Scientist: How does a small helical binder grip a surface where greasy side chains lie among lysines, arginines and acids? That is the problem at this site on ATP phosphoribosyltransferase from Wolinella succinogenes.

The target sequence is: MITVALPKGRIAEETLDRFEKIFGERFVFEDRKLILERGEFKFLLVRNQDVPTYVLHQAADIGIVGLDVLEEQESDLIRLLDLGIGRCKVVIGSPMGSEIDYSKPQIKIATKMTNIAKKHFAKQALAVDLIKLYGSIELAPLVGLADAIVDIVETGTTMKQNHLKIDEVIMESSAYMVANRNSFYEKKDKILELQRQFSKLKEVRE

The starting minibinder, 68 residues long, is: SDEKIEEFRQQIQEYAKIYGQGQPLIQVLQRALEDLEKEAPGMTEKEIEYTLKDLIEIQNMKIEKANQ

Modelled complex:
Amino acid sequence: MITVALPKGRIAEETLDRFEKIFGERFVFEDRKLILERGEFKFLLVRNQDVPTYVLHQAADIGIVGLDVLEEQESDLIRLLDLGIGRCKVVIGSPMGSEIDYSKPQIKIATKMTNIAKKHFAKQALAVDLIKLYGSIELAPLVGLADAIVDIVETGTTMKQNHLKIDEVIMESSAYMVANRNSFYEKKDKILELQRQFSKLKEVRE
Amino acid sequence: SDEKIEEFRQQIQEYAKIYGQGQPLIQVLQRALEDLEKEAPGMTEKEIEYTLKDLIEIQNMKIEKANQ
Repeated sequence: MITVALPKGRIAEETLDRFEKIFGERFVFEDRKLILERGEFKFLLVRNQDVPTYVLHQAADIGIVGLDVLEEQESDLIRLLDLGIGRCKVVIGSPMGSEIDYSKPQIKIATKMTNIAKKHFAKQALAVDLIKLYGSIELAPLVGLADAIVDIVETGTTMKQNHLKIDEVIMESSAYMVANRNSFYEKKDKILELQRQFSKLKEVRE
Repeated sequence: SDEKIEEFRQQIQEYAKIYGQGQPLIQVLQRALEDLEKEAPGMTEKEIEYTLKDLIEIQNMKIEKANQ
């Protein structure tokens, strides 16, 4: 039995489609169910941000989760495969018609992703004040709380609607298959076979 | 269903007293309960029971693993 943590939403649906293609049987959660048992697999449907916690503490053996989540939480997990789904970008954004002047003291950056942002600005030897917000990050520059934001974007539509532009792409993100260290050792042959099957399927889909 | 949700909340609180409020596994369960509470007004009693049964199973799996 391999327990798989899946993030609620499109990534889970696309991942389960791959399971169906590999194993030739249906992998579908019943309505309002959070657990799916099928064949040698047990799937847990959880919040995207919580997948690494389930895997790290071995409540699941493997998980599917965005690289942005893995990098922000600094999770000590084995990264098995980039599935190439759930693509997005972590960007620096600012109001249209403005420029970020990093020569100023106390440039304020609003973000939920303080670890990613801290690493980025430290790497560029720039001192910025990070303001952690849990929601409505796009509003921070508009109300004068921050000079810029660090946020995740898929299409950029939300930023454009809030009169923000993308100043820089910090990183690109897609969903990774990750494993608990102990589970990888304990279930190595099964986990490596699954990784190989997913990797083979990814090559064909091009 | 309010009674069953409250029973689950009490179980999480008891685990938090034993294992600590900051324990990551407790925090993820608390967030899952918050999601259920937010969605519950639009759900039937049977739908709430389906979701809650699975949350209880995850809680039992997770606490057993953490204590090994």

Colleague: It meets the target mainly through its second and third helices. Every structure and binding outcome here is a prediction from a modeled interface, with nothing measured.

Scientist: Take L25M with R31N, both in helix 2. Leu25 rests on the target's His57, while Arg31 forms a salt bridge with target Asp50 but lies against target Arg47.

Colleague: Predicted affinity is higher, and this becomes the working design. Met25 reaches the target's Tyr54, His57 and Ala59, and Asn31 hydrogen-bonds to its Asp50 and makes a backbone hydrogen bond with its Arg47. Binder Glu34 and Asp35 gain salt bridges to target Arg47 and Lys8, respectively. Broader packing and reduced repulsion may both contribute.

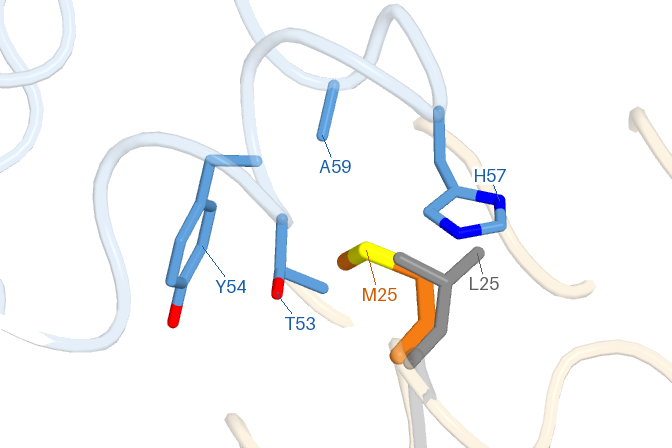
L25M beside target Thr53, Tyr54, His57 and Ala59, with the old side chain gray, the new one orange and target residues blue. Throughout, dashed lines are the polar contacts of just the one model drawn; the text follows the consensus of the predictions, so the two can differ.

Scientist: What about Q23N and Y50I? Gln23, in a loop, has no lasting target contact, and Tyr50 in helix 3 leans on target Lys33.

Colleague: Computed binding goes up, so both mutations join the working design. Asn23 stays free of the target, while Ile50 touches its Arg32 as well as Lys33. Isoleucine may fit their hydrocarbon stems better, though the two mutations aren't separated.

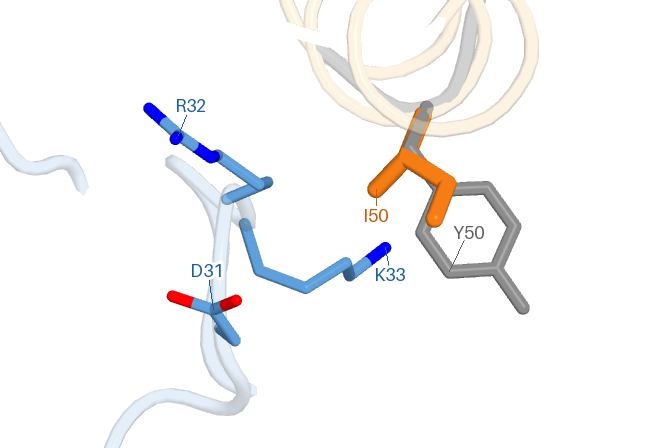
Y50I with target Asp31, Arg32 and Lys33.

Scientist: And M25E with D35E? Met25 now covers the target's Thr53, Tyr54, His57 and Ala59, and Asp35 pairs with its Lys8 and Arg47.

Colleague: This variant is predicted to bind far more weakly. The binder shifts, Glu25 has no stable partner, and Glu35 ends up against target Leu139. A charge probably suits methionine's patch poorly, and the longer acid may misplace the salt bridges.

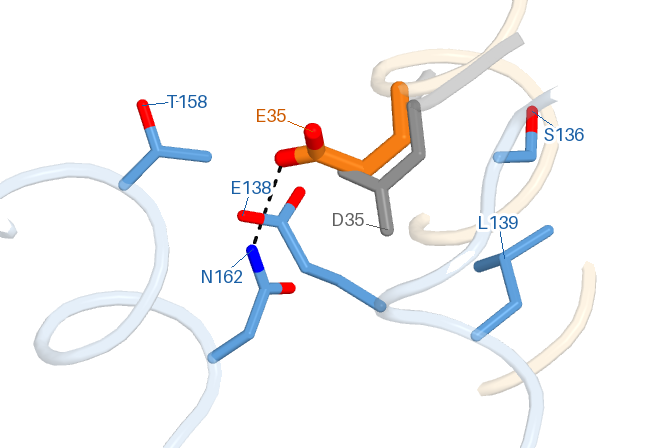
D35E near target Ser136, Glu138 and Leu139, with the old binder laid onto the new pose.

Scientist: Suppose Asp35, with those same salt bridges, changes through D35N, alongside E57D. Glu57 in helix 3 touches the target's Ile35 and pairs with its Lys42, near its Glu37.

Colleague: Predicted affinity is much lower. Asn35 only grazes target Lys8, Asp57 hardly reaches target Ile35, and binder Glu34 loses its salt bridge too. Losing charge pairs on both helices is a plausible cause.

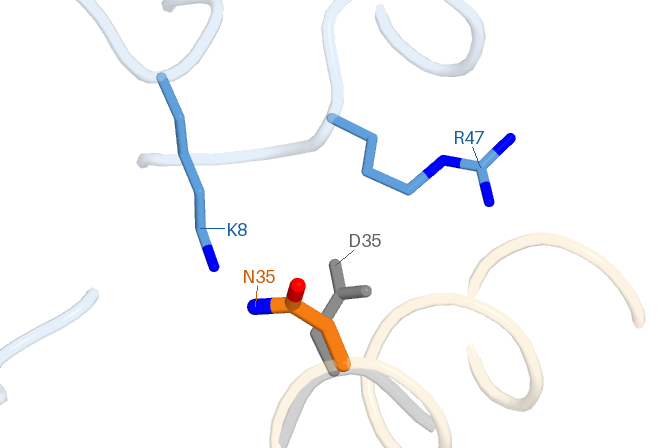
D35N with target Lys8 and Arg47.

Scientist: What if E57D comes with E34R instead? Glu34, in helix 2, pairs with target Arg47.

Colleague: Computed binding is about the same, and the working design stands. Arg34 puts a positive charge near target Arg47, and Asp57 again just brushes target Ile35. Both original salt bridges seem dispensable, which points to D35N as the likelier cause of the previous loss.

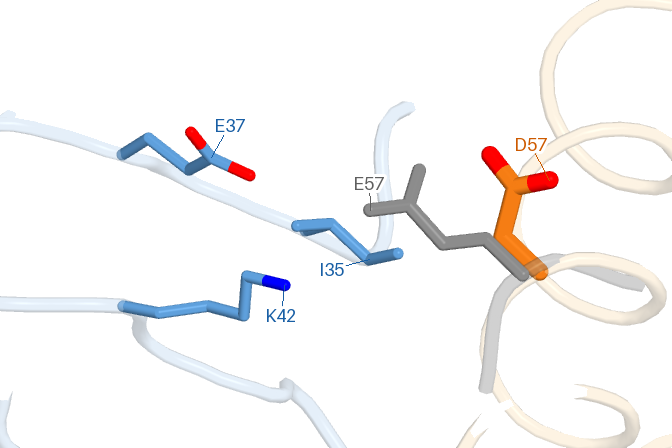
E57D with target Ile35, Glu37 and Lys42.

Scientist: How about V28T and I50Q? Val28, in helix 2, sits against the target's Asp50, Thr53 and Tyr54, and Ile50 against its Arg32 and Lys33.

Colleague: Computed binding goes down. Thr28 keeps those neighbors and adds a hydrogen bond to target Tyr54, but Gln50 touches only target Lys33, and binder Glu47 loses its salt bridge to target Arg32. Polar groups must shed water to enter an interface, and one new bond may not cover that cost.

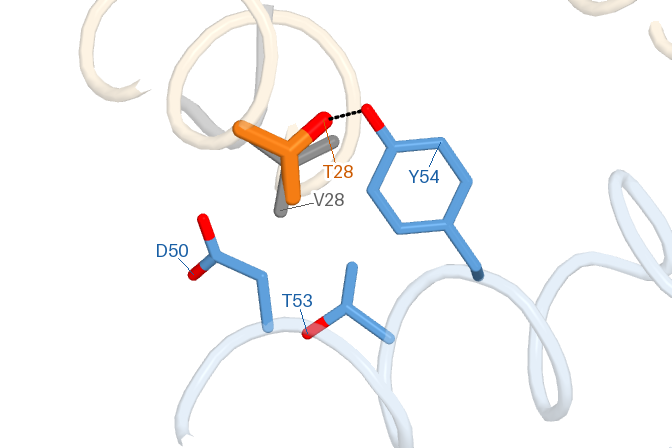
V28T with target Asp50, Thr53 and Tyr54.

Scientist: Consider V28K at that same site, with K65H. Lys65, late in helix 3, touches the target's Gln58 near its Lys187.

Colleague: Predicted affinity is far lower. The binder can't be placed reliably, so there are no new contacts to interpret. A long, charged lysine may be hard to accommodate in valine's place, but the histidine could also matter.

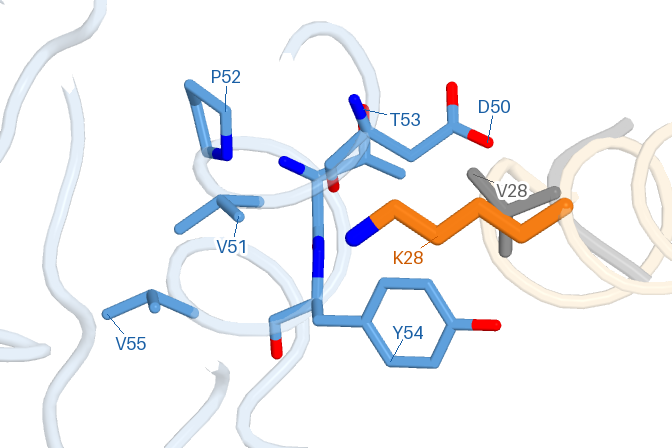
V28K laid onto the earlier design's pose, near target Asp50, Thr53 and Tyr54.

Scientist: What do E39L and M61A do? Glu39 in helix 2 pairs with target Arg32, and Met61 in helix 3 lies across target Lys42 and Leu44.

Colleague: They send computed binding sharply down. The binder moves, with Leu39 meeting target Leu34 and Ala61 making no lasting contact. Removing a charge pair from one helix and nonpolar bulk from the other probably unseats it.

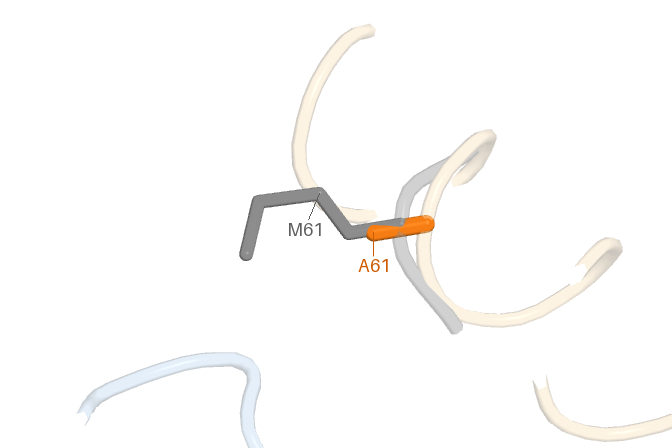
M61A, with the old binder laid onto the new pose and no target residue close enough to draw.

Scientist: And M25L with E47W? Met25 spans the patch around target Tyr54, while Glu47 in helix 3 pairs with the target's Arg32, close to its Asp31.

Colleague: That variant is predicted to bind more weakly. In an altered pose, Leu25 touches only target His57, and Trp47 lies on target Lys33 and Ile35. Leucine has the same limited reach in the starting design, which suggests methionine fits better, although the lost salt bridge may contribute.

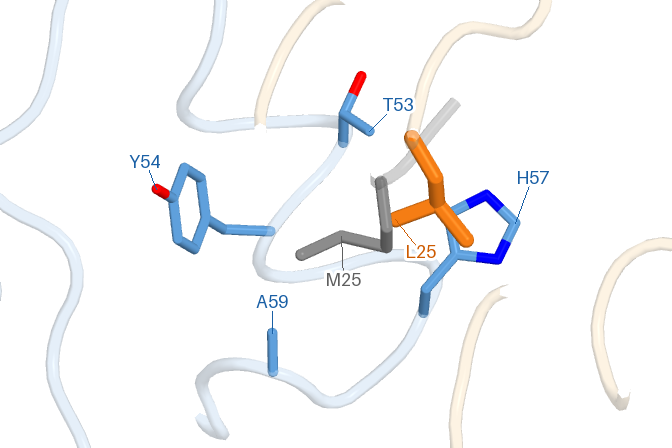
M25L with target Thr53, Tyr54, His57 and Ala59.

Scientist: In helix 3, what of L55F and I58V? Leu55 contacts the target's Leu34, and Ile58 its Ile35 and Leu44.

Colleague: Predicted affinity is much lower. Phe55 finds no steady partner, and Val58 retains only target Ile35. Both remain hydrophobic, so this patch appears to be selective about size and shape.

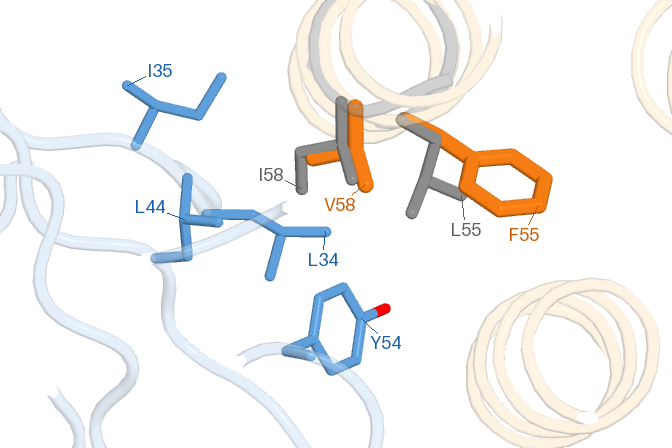
I58V and L55F with target Leu34, Ile35, Leu44 and Tyr54.

Scientist: Take N31E with E47L. Asn31 hydrogen-bonds with the target's Asp50 and Arg47, and Glu47 has its salt bridge to target Arg32.

Colleague: Computed binding goes down steeply, and no trustworthy arrangement of the complex emerges. From chemistry alone, Glu31 might repel target Asp50, while Leu47 cannot form a salt bridge.

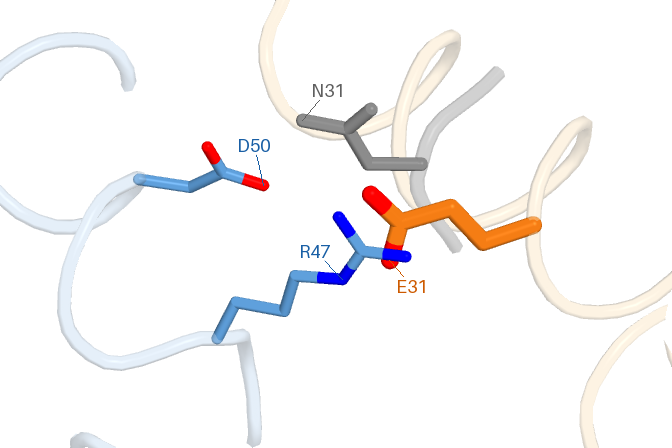
N31E laid onto the earlier design's pose, with target Arg47 and Asp50.

Scientist: What if N31L replaces that hydrogen-bonding asparagine, while L55F replaces the leucine on target Leu34?

Colleague: The result is predicted to bind far more weakly. The binder repositions, putting Leu31 on the target's Asp50, Thr53 and Tyr54, and Phe55 on its Leu44 and Tyr54. Lost hydrogen bonds may matter, but both variants carrying Phe55 fare badly, so N31L can't take all the blame.

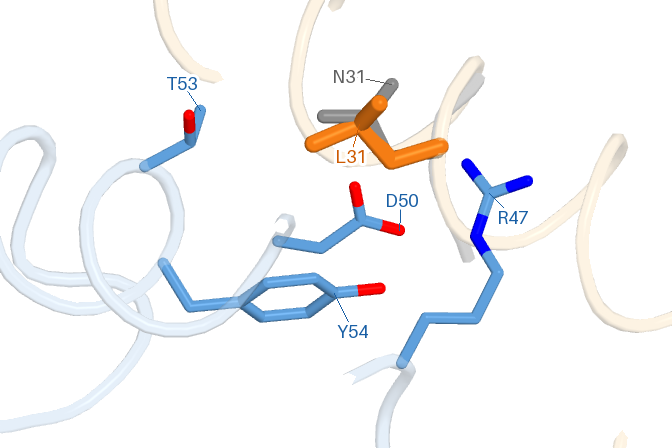
N31L with target Arg47, Asp50, Thr53 and Tyr54, the old binder laid onto the new pose.

Scientist: How do V28M and K65R fare? Val28 touches the target's Asp50, Thr53 and Tyr54, and Lys65 its Gln58.

Colleague: Predicted affinity is essentially unchanged, and neither is kept. Met28 has valine's neighbors, while Arg65 only skims target Gln58. Binder position 28 apparently accepts a longer side chain that is flexible and uncharged.

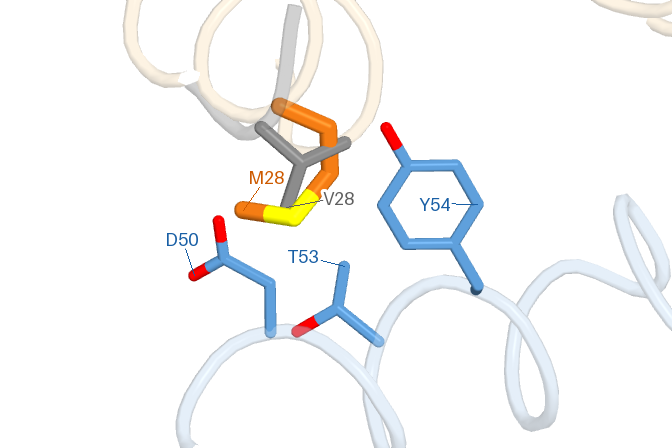
V28M with target Asp50, Thr53 and Tyr54.

Scientist: And shrinking that valine with V28A, alongside G42D? Gly42, in the loop between helices 2 and 3, brushes target Arg32.

Colleague: Computed binding holds about level, so the working design stays. Ala28 retains the target's Asp50 and Tyr54 but loses its Thr53, and Asp42 remains at the fringe. Binder Ile58 now reaches target Tyr54, perhaps compensating.

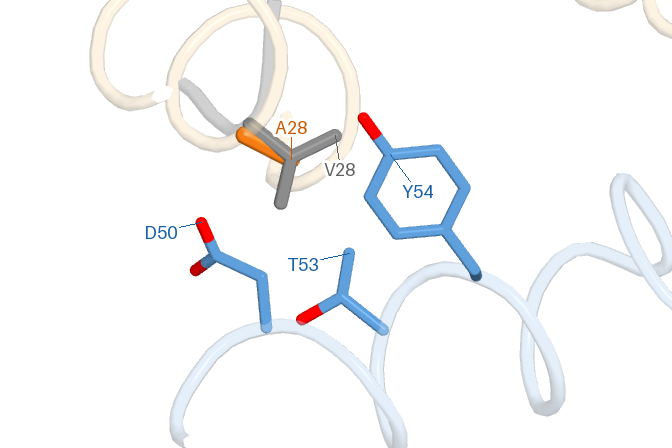
V28A with target Asp50, Thr53 and Tyr54.

Scientist: Suppose V28A comes with I56V. Ile56, in helix 3, has no regular contact with the target.

Colleague: Again predicted affinity hardly moves, and nothing is carried forward. Ala28 touches target Asp50 and Tyr54, and Val56 stays out of the interface. The two alanine variants suggest that valine's full bulk is unnecessary at binder position 28.

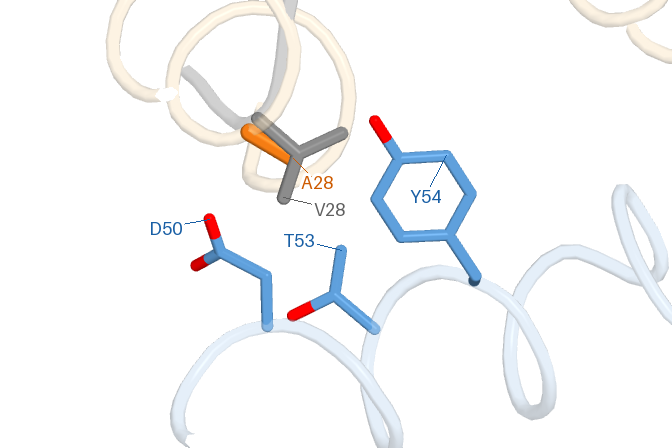
V28A in this variant, beside target Asp50, Thr53 and Tyr54.

Scientist: What about E34Y and D54I? Glu34 pairs with target Arg47. Asp54, in helix 3, pairs with the target's Lys33 and hydrogen-bonds to the backbone of its Leu34 and Ile35.

Colleague: Predicted affinity is far lower, with no dependable pose to inspect. Isoleucine's side chain can make none of aspartate's polar bonds. Since binder position 34 tolerates arginine, D54I is the likelier cause, though tyrosine isn't cleared.

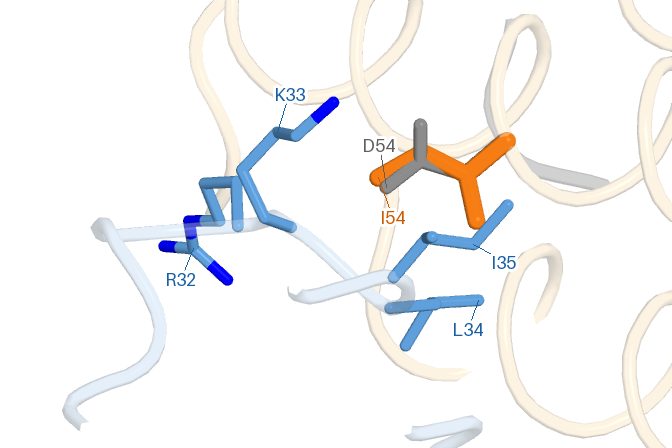
D54I laid onto the earlier design's pose, with target Arg32, Lys33, Leu34 and Ile35.

Scientist: And Q21P with N23T? Neither Gln21 nor Asn23, in the binder's loop, holds a target contact.

Colleague: Computed binding stays about where it is. Pro21 and Thr23 also remain off the target, which probably explains the indifference. Binder Asn31 gains a hydrogen bond to target Arg47 without evident benefit, and the working design is retained.

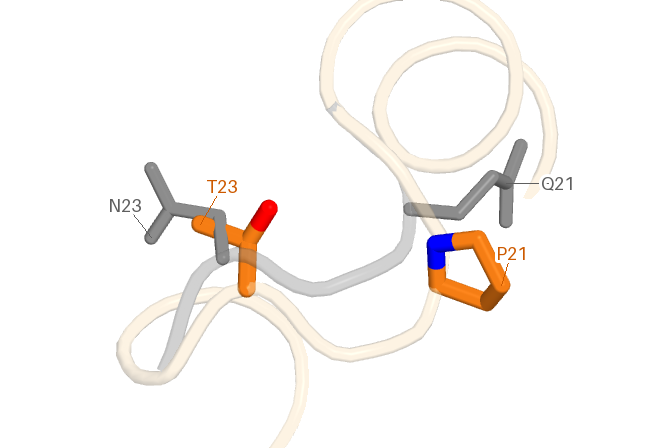
Q21P and N23T, with no target residue close enough to draw.

Scientist: Which design is best overall?

Colleague: The one carrying Q23N, L25M, R31N and Y50I, which is predicted to bind far more tightly than the start and has a confidently modeled interface.

Its sequence is: SDEKIEEFRQQIQEYAKIYGQGNPMIQVLQNALEDLEKEAPGMTEKEIEITLKDLIEIQNMKIEKANQ

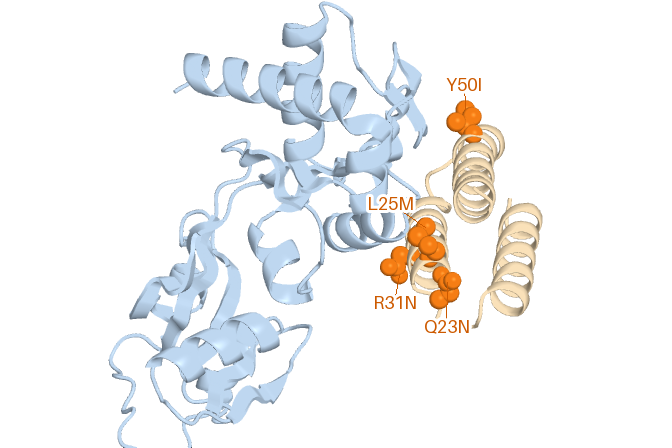
The whole final complex, with the target pale blue, the binder pale orange and side chains that differ from the start as orange spheres.

Scientist: So what does this target want from a binder?

Colleague: The mutations come in pairs, so individual preferences are inferences. On helix 2, the predictions favor methionine at 25, spreading over the target's Tyr54 and His57, and a nonpolar residue at 28, where size is flexible. They favor a neutral hydrogen-bonding residue, Asn31, between the opposite charges of target Arg47 and Asp50. Acids belong at 35, facing target Lys8 and Arg47, and at 39, facing target Arg32.

On helix 3, they favor Glu47 and Ile50 against target Arg32, and Asp54 holding target Lys33 and the adjoining backbone. Binder Leu55, Ile58 and Met61 supply fitted nonpolar cover for the target's Leu34, Ile35 and Leu44.

The predictions argue against charge at binder positions 25, 28 and 31, removing the acids at 35, 39, 47 and 54, phenylalanine at 55, and trimming 58 or 61. Positions 21, 23, 42 and 56 look permissive, and even the salt bridges from 34 and 57 seem optional, so a contact's presence alone doesn't show how much it contributes.